# Nanobody design against an Ammoniphilus GAF domain-containing protein

The starting design is a 124-residue nanobody that sits along a strand of its target, a GAF domain-containing protein from Ammoniphilus, mainly through CDR2 and CDR3. All structures and binding changes described here are computer predictions, not laboratory measurements.

Target sequence: MSMAADIVTLELIAAVHQVTEVDQTTYDHLVHRLQNQVAHFDWVGIYLLDSLNEYDLKASSGDQMPESIARKAILQVPITSSCEEVLGRITVTSKTAIAFDESDYTSLEALAYEIGKKVEQSLKNHQ

Starting nanobody: QVQLQQSGGGLVQAGGSLRLSCAASGRTTSAYAVGWFRQAPGKEREFVGGIFLVLPSTTYADSVRGRFTISRDDAKATVYLQMNSLKPEDTAVYYCATSLFGLIGEDPETYDIWGQGTQVTVSS

Co-folded model of the target and the binder:
Amino acid sequence: MSMAADIVTLELIAAVHQVTEVDQTTYDHLVHRLQNQVAHFDWVGIYLLDSLNEYDLKASSGDQMPESIARKAILQVPITSSCEEVLGRITVTSKTAIAFDESDYTSLEALAYEIGKKVEQSLKNHQ
Amino acid sequence: QVQLQQSGGGLVQAGGSLRLSCAASGRTTSAYAVGWFRQAPGKEREFVGGIFLVLPSTTYADSVRGRFTISRDDAKATVYLQMNSLKPEDTAVYYCATSLFGLIGEDPETYDIWGQGTQVTVSS
Repeated sequence: MSMAADIVTLELIAAVHQVTEVDQTTYDHLVHRLQNQVAHFDWVGIYLLDSLNEYDLKASSGDQMPESIARKAILQVPITSSCEEVLGRITVTSKTAIAFDESDYTSLEALAYEIGKKVEQSLKNHQ
Repeated sequence: QVQLQQSGGGLVQAGGSLRLSCAASGRTTSAYAVGWFRQAPGKEREFVGGIFLVLPSTTYADSVRGRFTISRDDAKATVYLQMNSLKPEDTAVYYCATSLFGLIGEDPETYDIWGQGTQVTVSS
């Protein structure tokens, strides 16, 4: 279990609760904090589904996703609505081959759930 | 209790195509990702590519990118590896494996359950 991931995601959940909508500044903050504070998170990306049901990269912690050869492990969690519809995903990569554990997954899943609630509410507000 | 049954290998001429199948049986609801590996004689297992099942997306090793495609058929609980433009250096035993929580990695220890392997032989 990564104690840093648990702590970082709790702080970020609190930050997500403080905003009315998750805007670009918030997405950028989330990915950079995850990458900077969790030692084995080498690249972090947040994707949302667009109107064509294609994943759109909203924010990333680096200029581009590492080449598949340069990355050793990939972890993904869904961003979901209150009725469990997929709205997006968080993708994390590591240069360390055995980097991630179940605690990393469940911590990111908790953060993704809170992001999903805000995204869902934002969609309703702009109808 | 998840089991992976592989099929589809064999002998093919260089430039040809094969499709490998990896069928899941048993309690498959906890499978989140499938990886493909290959092992040529005298070499270590090499990551070929993977697919996330809950959040569909694929990734490939550079040596096969553009030639191999991973897809799925949820109705049959089966993942496919379509191999096109085969070369003699693609000759190997191919394995599928599954990760139980949304994880794809090049290291075989990433995966919890493995298929039995299928031989692919590409003649020149």

Residues are numbered sequentially along each chain, not by an antibody scheme. In CDR3, Gly102, Ile104 and Glu106 pair backbone to backbone with target Gln76, Ile74 and Lys72, while the binder's Phe101 rests against a target helix. In CDR2, Phe52 and Leu55 cover the target strand between Ile74 and Pro78, and framework residues Tyr60 and Asp62 reach target Ser68.

Each design is made from and compared with the reference, the best design so far. Mutations are always in the binder.

## 1. Gly102→Tyr/Thr110→Asp

This design ranks far lower than the start, which remains the reference. Gly102 hydrogen-bonds to the backbone of target Gln76, while Thr110 only grazes target Ala97 and Ile98. The mutant cannot be placed reliably on the target. A tyrosine may crowd the backbone pairing, though the aspartate could also contribute.

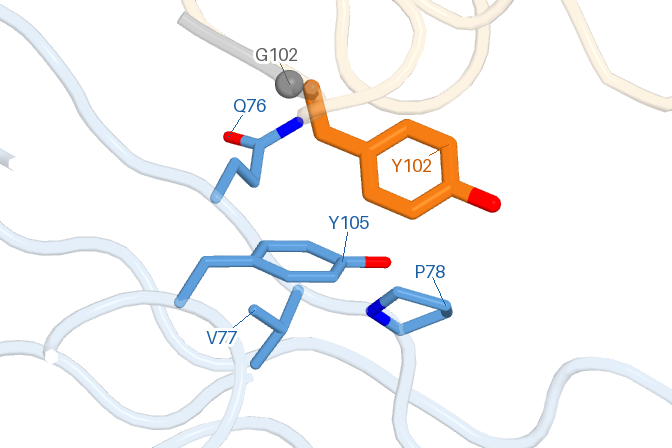
Gly102→Tyr beside target Gln76, Val77, Pro78 and Tyr105, with the old residue in gray, the new side chain in orange and the target in blue. Each close-up shows one of several predicted models, with close polar atoms joined by dashes; the description keeps to bonds found in a majority of the models.

## 2. Glu106→Trp

Tryptophan here ranks higher, and this design becomes the reference. The glutamate's salt bridge to target Lys72 is lost, but the backbone hydrogen bond survives, and the indole lies against target Ser68, Arg71, Lys72 and Ile74. Broader packing seems to be worth more here than the charge pair.

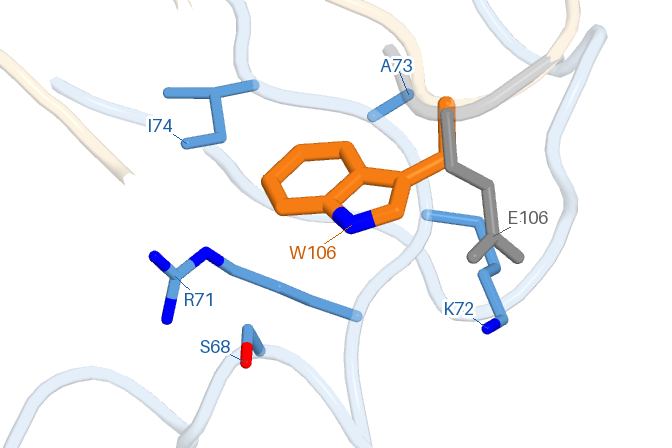
Glu106→Trp with target Ser68, Arg71, Lys72 and Ile74.

## 3. Ser57→Asp/Leu103→Arg

The pair ranks higher, and both mutations are carried forward. Binder position 57 trades a hydrogen bond to target Gln76 for a salt bridge with target Arg89. At 103, leucine's packing against target Leu75 and Phe100 gives way to a hydrogen bond from arginine to that phenylalanine's backbone.

Elsewhere, binder Leu55 loses its backbone hydrogen bond to target Gln76, and binder Trp106 its contact with target Ile74. The new polar contacts apparently outweigh these losses, but this design cannot separate the two mutations.

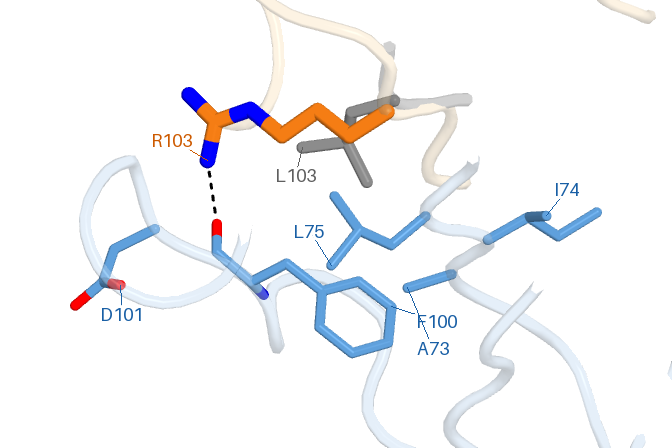
Leu103→Arg with target Leu75, Phe100 and Asp101.

## 4. Phe101→Val/Gly105→Phe

These mutations rank far lower and are dropped. In the reference, Phe101 nestles against target Leu75, Asp101, Glu102 and Tyr105, and Gly105 skims target Lys72, Ala73 and Ala97. No dependable complex is predicted for the mutant. Valine may be too short to replace the ring, or phenylalanine too large for the glycine's space.

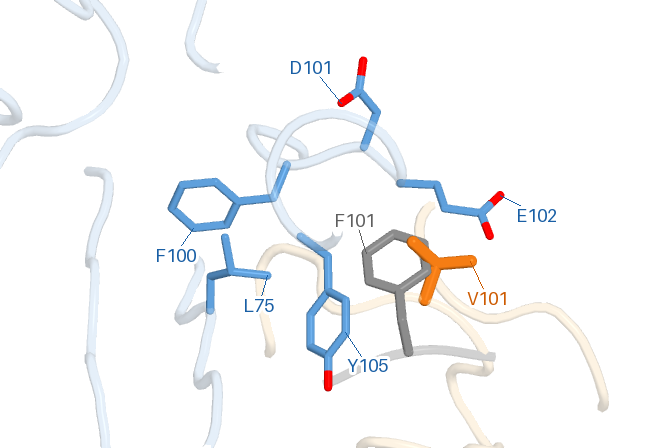
Phe101→Val laid onto the reference pose, with target Leu75, Asp101, Glu102 and Tyr105.

## 5. Asp107→Phe/Thr110→Phe

With two new phenylalanines the design ranks much lower, so the reference stands. Asp107 sits against target Ala97 and Ile98, which Thr110 touches lightly. The mutant's position is too uncertain to read contacts from. Although those target residues are nonpolar, their loop may lack room for two rings.

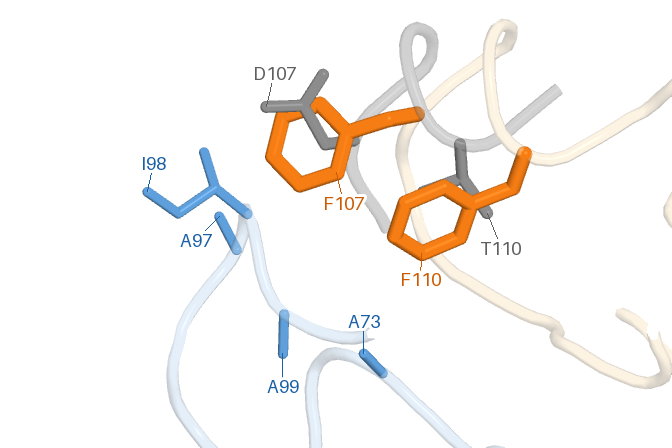
Asp107→Phe/Thr110→Phe with target Ala73, Ala97, Ile98 and Ala99.

## 6. Tyr32→Trp/Gly102→Tyr

This combination ranks far lower and is discarded. Tyr32 in CDR1 only brushes target Tyr105, whereas Gly102 pairs with target Gln76. As in design 1, no convincing arrangement emerges, which casts suspicion on the shared tyrosine at binder position 102.

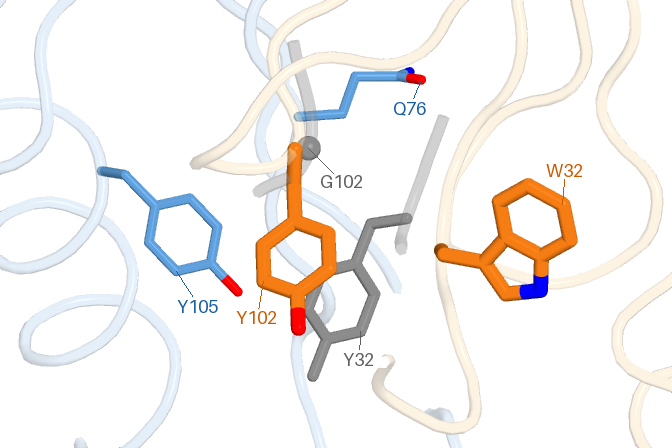
Tyr32→Trp/Gly102→Tyr with target Gln76 and Tyr105.

## 7. Leu100→Ser

The ranking is essentially unchanged, and the reference keeps its leucine. Neither residue holds a lasting contact with the target, which probably explains why this CDR3 position accepts a small polar side chain in place of a hydrophobic one.

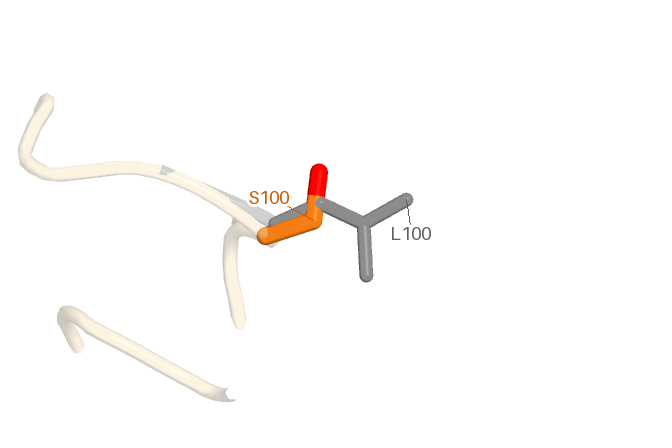
Leu100→Ser, with no target residue near enough to draw.

## 8. Phe52→Gly/Gly102→Tyr

The result ranks far lower, and neither mutation is kept. Glycine at 52 removes the ring that covers target Ile74 and Gln76, and tyrosine again replaces the glycine paired with target Gln76. The predicted complex is unreliable. Either change could be responsible, though all three designs with Tyr102 fare alike.

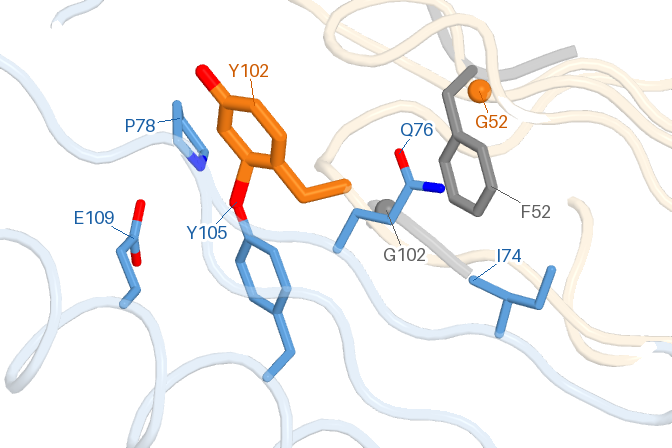
Phe52→Gly/Gly102→Tyr with target Ile74, Gln76, Pro78 and Tyr105.

## 9. Leu55→Phe/Gly105→Ser

This design ranks higher and takes over as the reference. Phe55 meets the same target residues as leucine (Gln76, Val77, Pro78 and Arg89), but with a broader, flatter surface. Ser105 turns glycine's glancing contact into a hydrogen bond to the backbone of target Ala97. Binder Arg103 and Thr110 also settle against target Phe100 and Ile98, respectively. The gain may come from the ring, the hydroxyl or both.

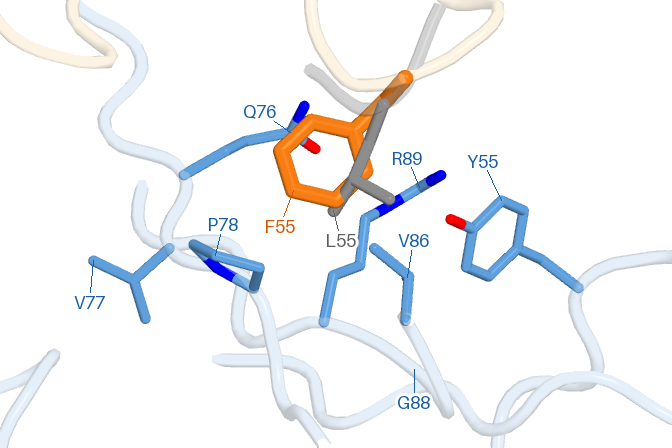
Leu55→Phe with target Gln76, Val77, Pro78 and Arg89.

## 10. Tyr32→Lys/Thr110→Val

The pair ranks about level with the reference and is not adopted. Lys32 is as marginal to target Tyr105 as the tyrosine it replaces. Valine, similar in shape to threonine, keeps the contact with target Ile98, suggesting that the hydroxyl is dispensable. A new contact between binder Val54 and target Pro78 brings no evident benefit.

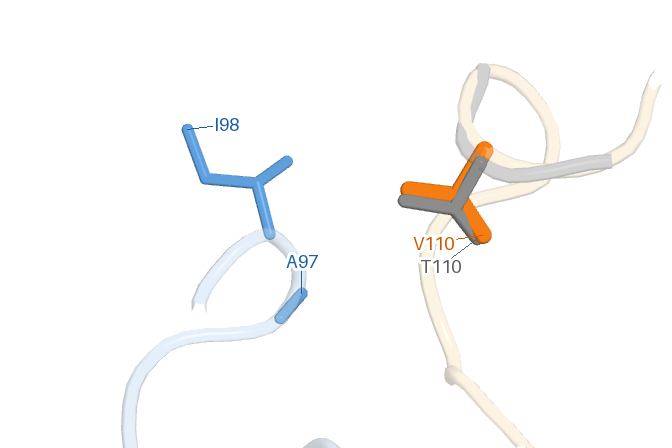
Thr110→Val with target Ala97 and Ile98.

## 11. Asp57→Ser/Ile104→Lys

Together these rank far lower, leaving the reference in place. There, Asp57 hydrogen-bonds to target Gln76 and forms a salt bridge with target Arg89, while Ile104 pairs with the backbone of target Ile74. The mutant has no trustworthy placement. Since the starting design tolerates Ser57, lysine is the likelier cause, perhaps because it brings a charge against a nonpolar stretch of strand.

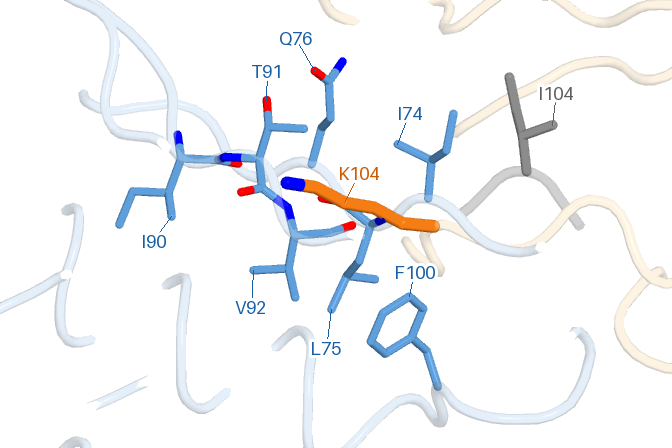
Ile104→Lys laid onto the reference pose, with target Ile74, Leu75, Ile90, Val92 and Phe100.

## 12. Phe52→Tyr/Ser105→Val

The design ranks much lower and is set aside. Phe52 normally covers target Ile74 and Gln76, and Ser105 bonds to the backbone of target Ala97; the mutant's contacts cannot be assigned with confidence. Valine cannot make serine's hydrogen bond and adds branched bulk, while tyrosine's hydroxyl might be buried without a partner. Either could explain the drop.

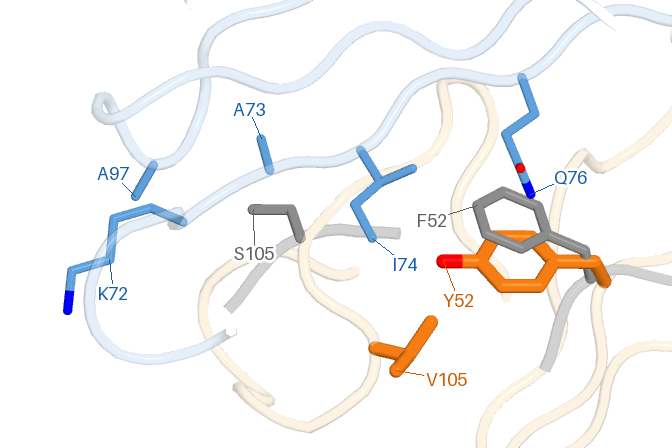
Phe52→Tyr/Ser105→Val with target Lys72, Ile74, Gln76 and Ala97.

## 13. Tyr32→Trp

Alone, this mutation ranks about the same and is not kept. Tryptophan loses the faint contact with target Tyr105, and binder Phe55 slips off target Val77. The neutral result supports Gly102→Tyr as the cause of the drop in design 6.

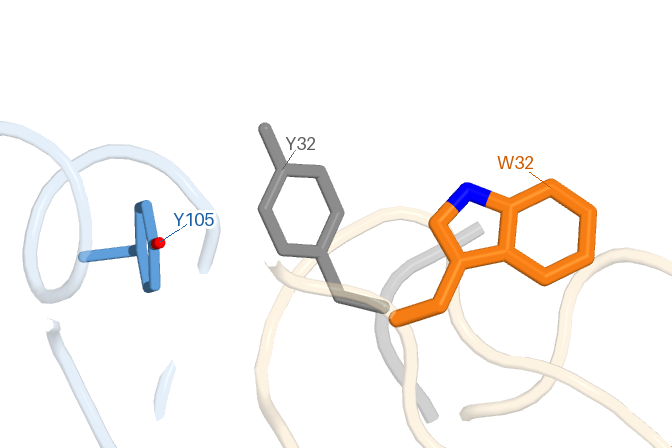
Tyr32→Trp with target Tyr105.

## 14. Tyr32→Lys

Lysine leaves the ranking about where it is, and the reference retains Tyr32. The slight touch on target Tyr105 fades, while binder Thr59 gains a hydrogen bond to target Arg71. Position 32 appears too peripheral for its size or charge to matter much.

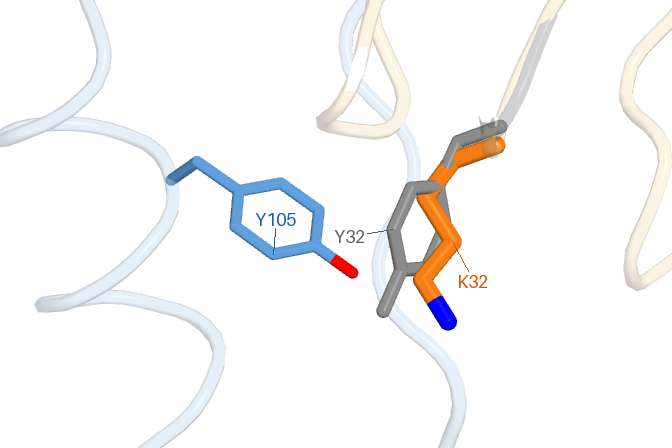
Tyr32→Lys with target Tyr105.

## 15. Arg103→Leu

Restoring leucine ranks on a par with the reference, so arginine stays. Leucine gives up the hydrogen bond to target Phe100 but lies against both that residue and target Leu75. Binder Thr59 gains a hydrogen bond to target Arg71, and binder Thr110 loses its packing with target Ile98. The tie hints that Ser57→Asp drives the gain in design 3, although the surrounding sequence now differs.

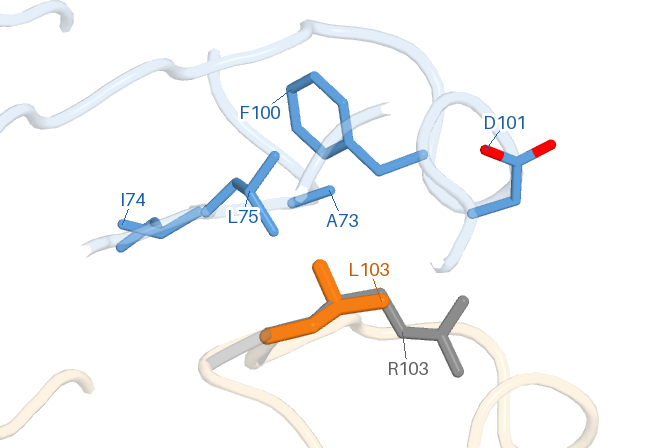
Arg103→Leu with target Leu75, Phe100 and Asp101.

## The final design

Design 9 is the best overall and ranks far higher than the start, with a confidently predicted interface. It carries Leu55→Phe/Ser57→Asp/Leu103→Arg/Gly105→Ser/Glu106→Trp.

Final nanobody: QVQLQQSGGGLVQAGGSLRLSCAASGRTTSAYAVGWFRQAPGKEREFVGGIFLVFPDTTYADSVRGRFTISRDDAKATVYLQMNSLKPEDTAVYYCATSLFGRISWDPETYDIWGQGTQVTVSS

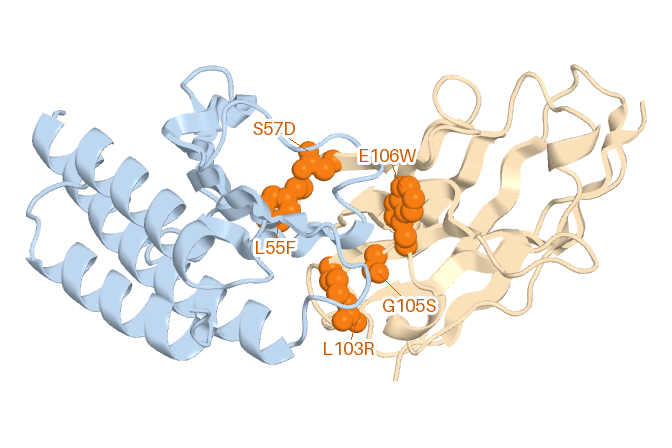
The whole final complex, with the target in pale blue, the binder in pale orange and side chains that differ from the start as orange spheres.

## What this target wants

The predictions favor a CDR3 whose positions 102, 104 and 106 pair with the backbone of target Gln76, Ile74 and Lys72. The best designs have glycine at 102, nonpolar isoleucine at 104 and a large aromatic at 106. They also keep phenylalanine at binder positions 52 and 101, over the target's strand and helix.

Three further features are favored, though each is seen to help only as part of a pair: an acid at 57 facing target Arg89, a ring at 55 over target Pro78, and a small hydrogen-bond donor at 105 beside target Ala97. Binder position 103 takes leucine or arginine, 110 takes threonine or valine, and the mutations tried singly at 32 and 100 matter little.

The clearest thing to avoid is tyrosine, and probably other bulk, at 102. Lysine at 104, valine or phenylalanine at 105, rings at both 107 and 110, and replacements for Phe52 or Phe101 also accompany large losses in predicted binding, although their individual effects are not isolated.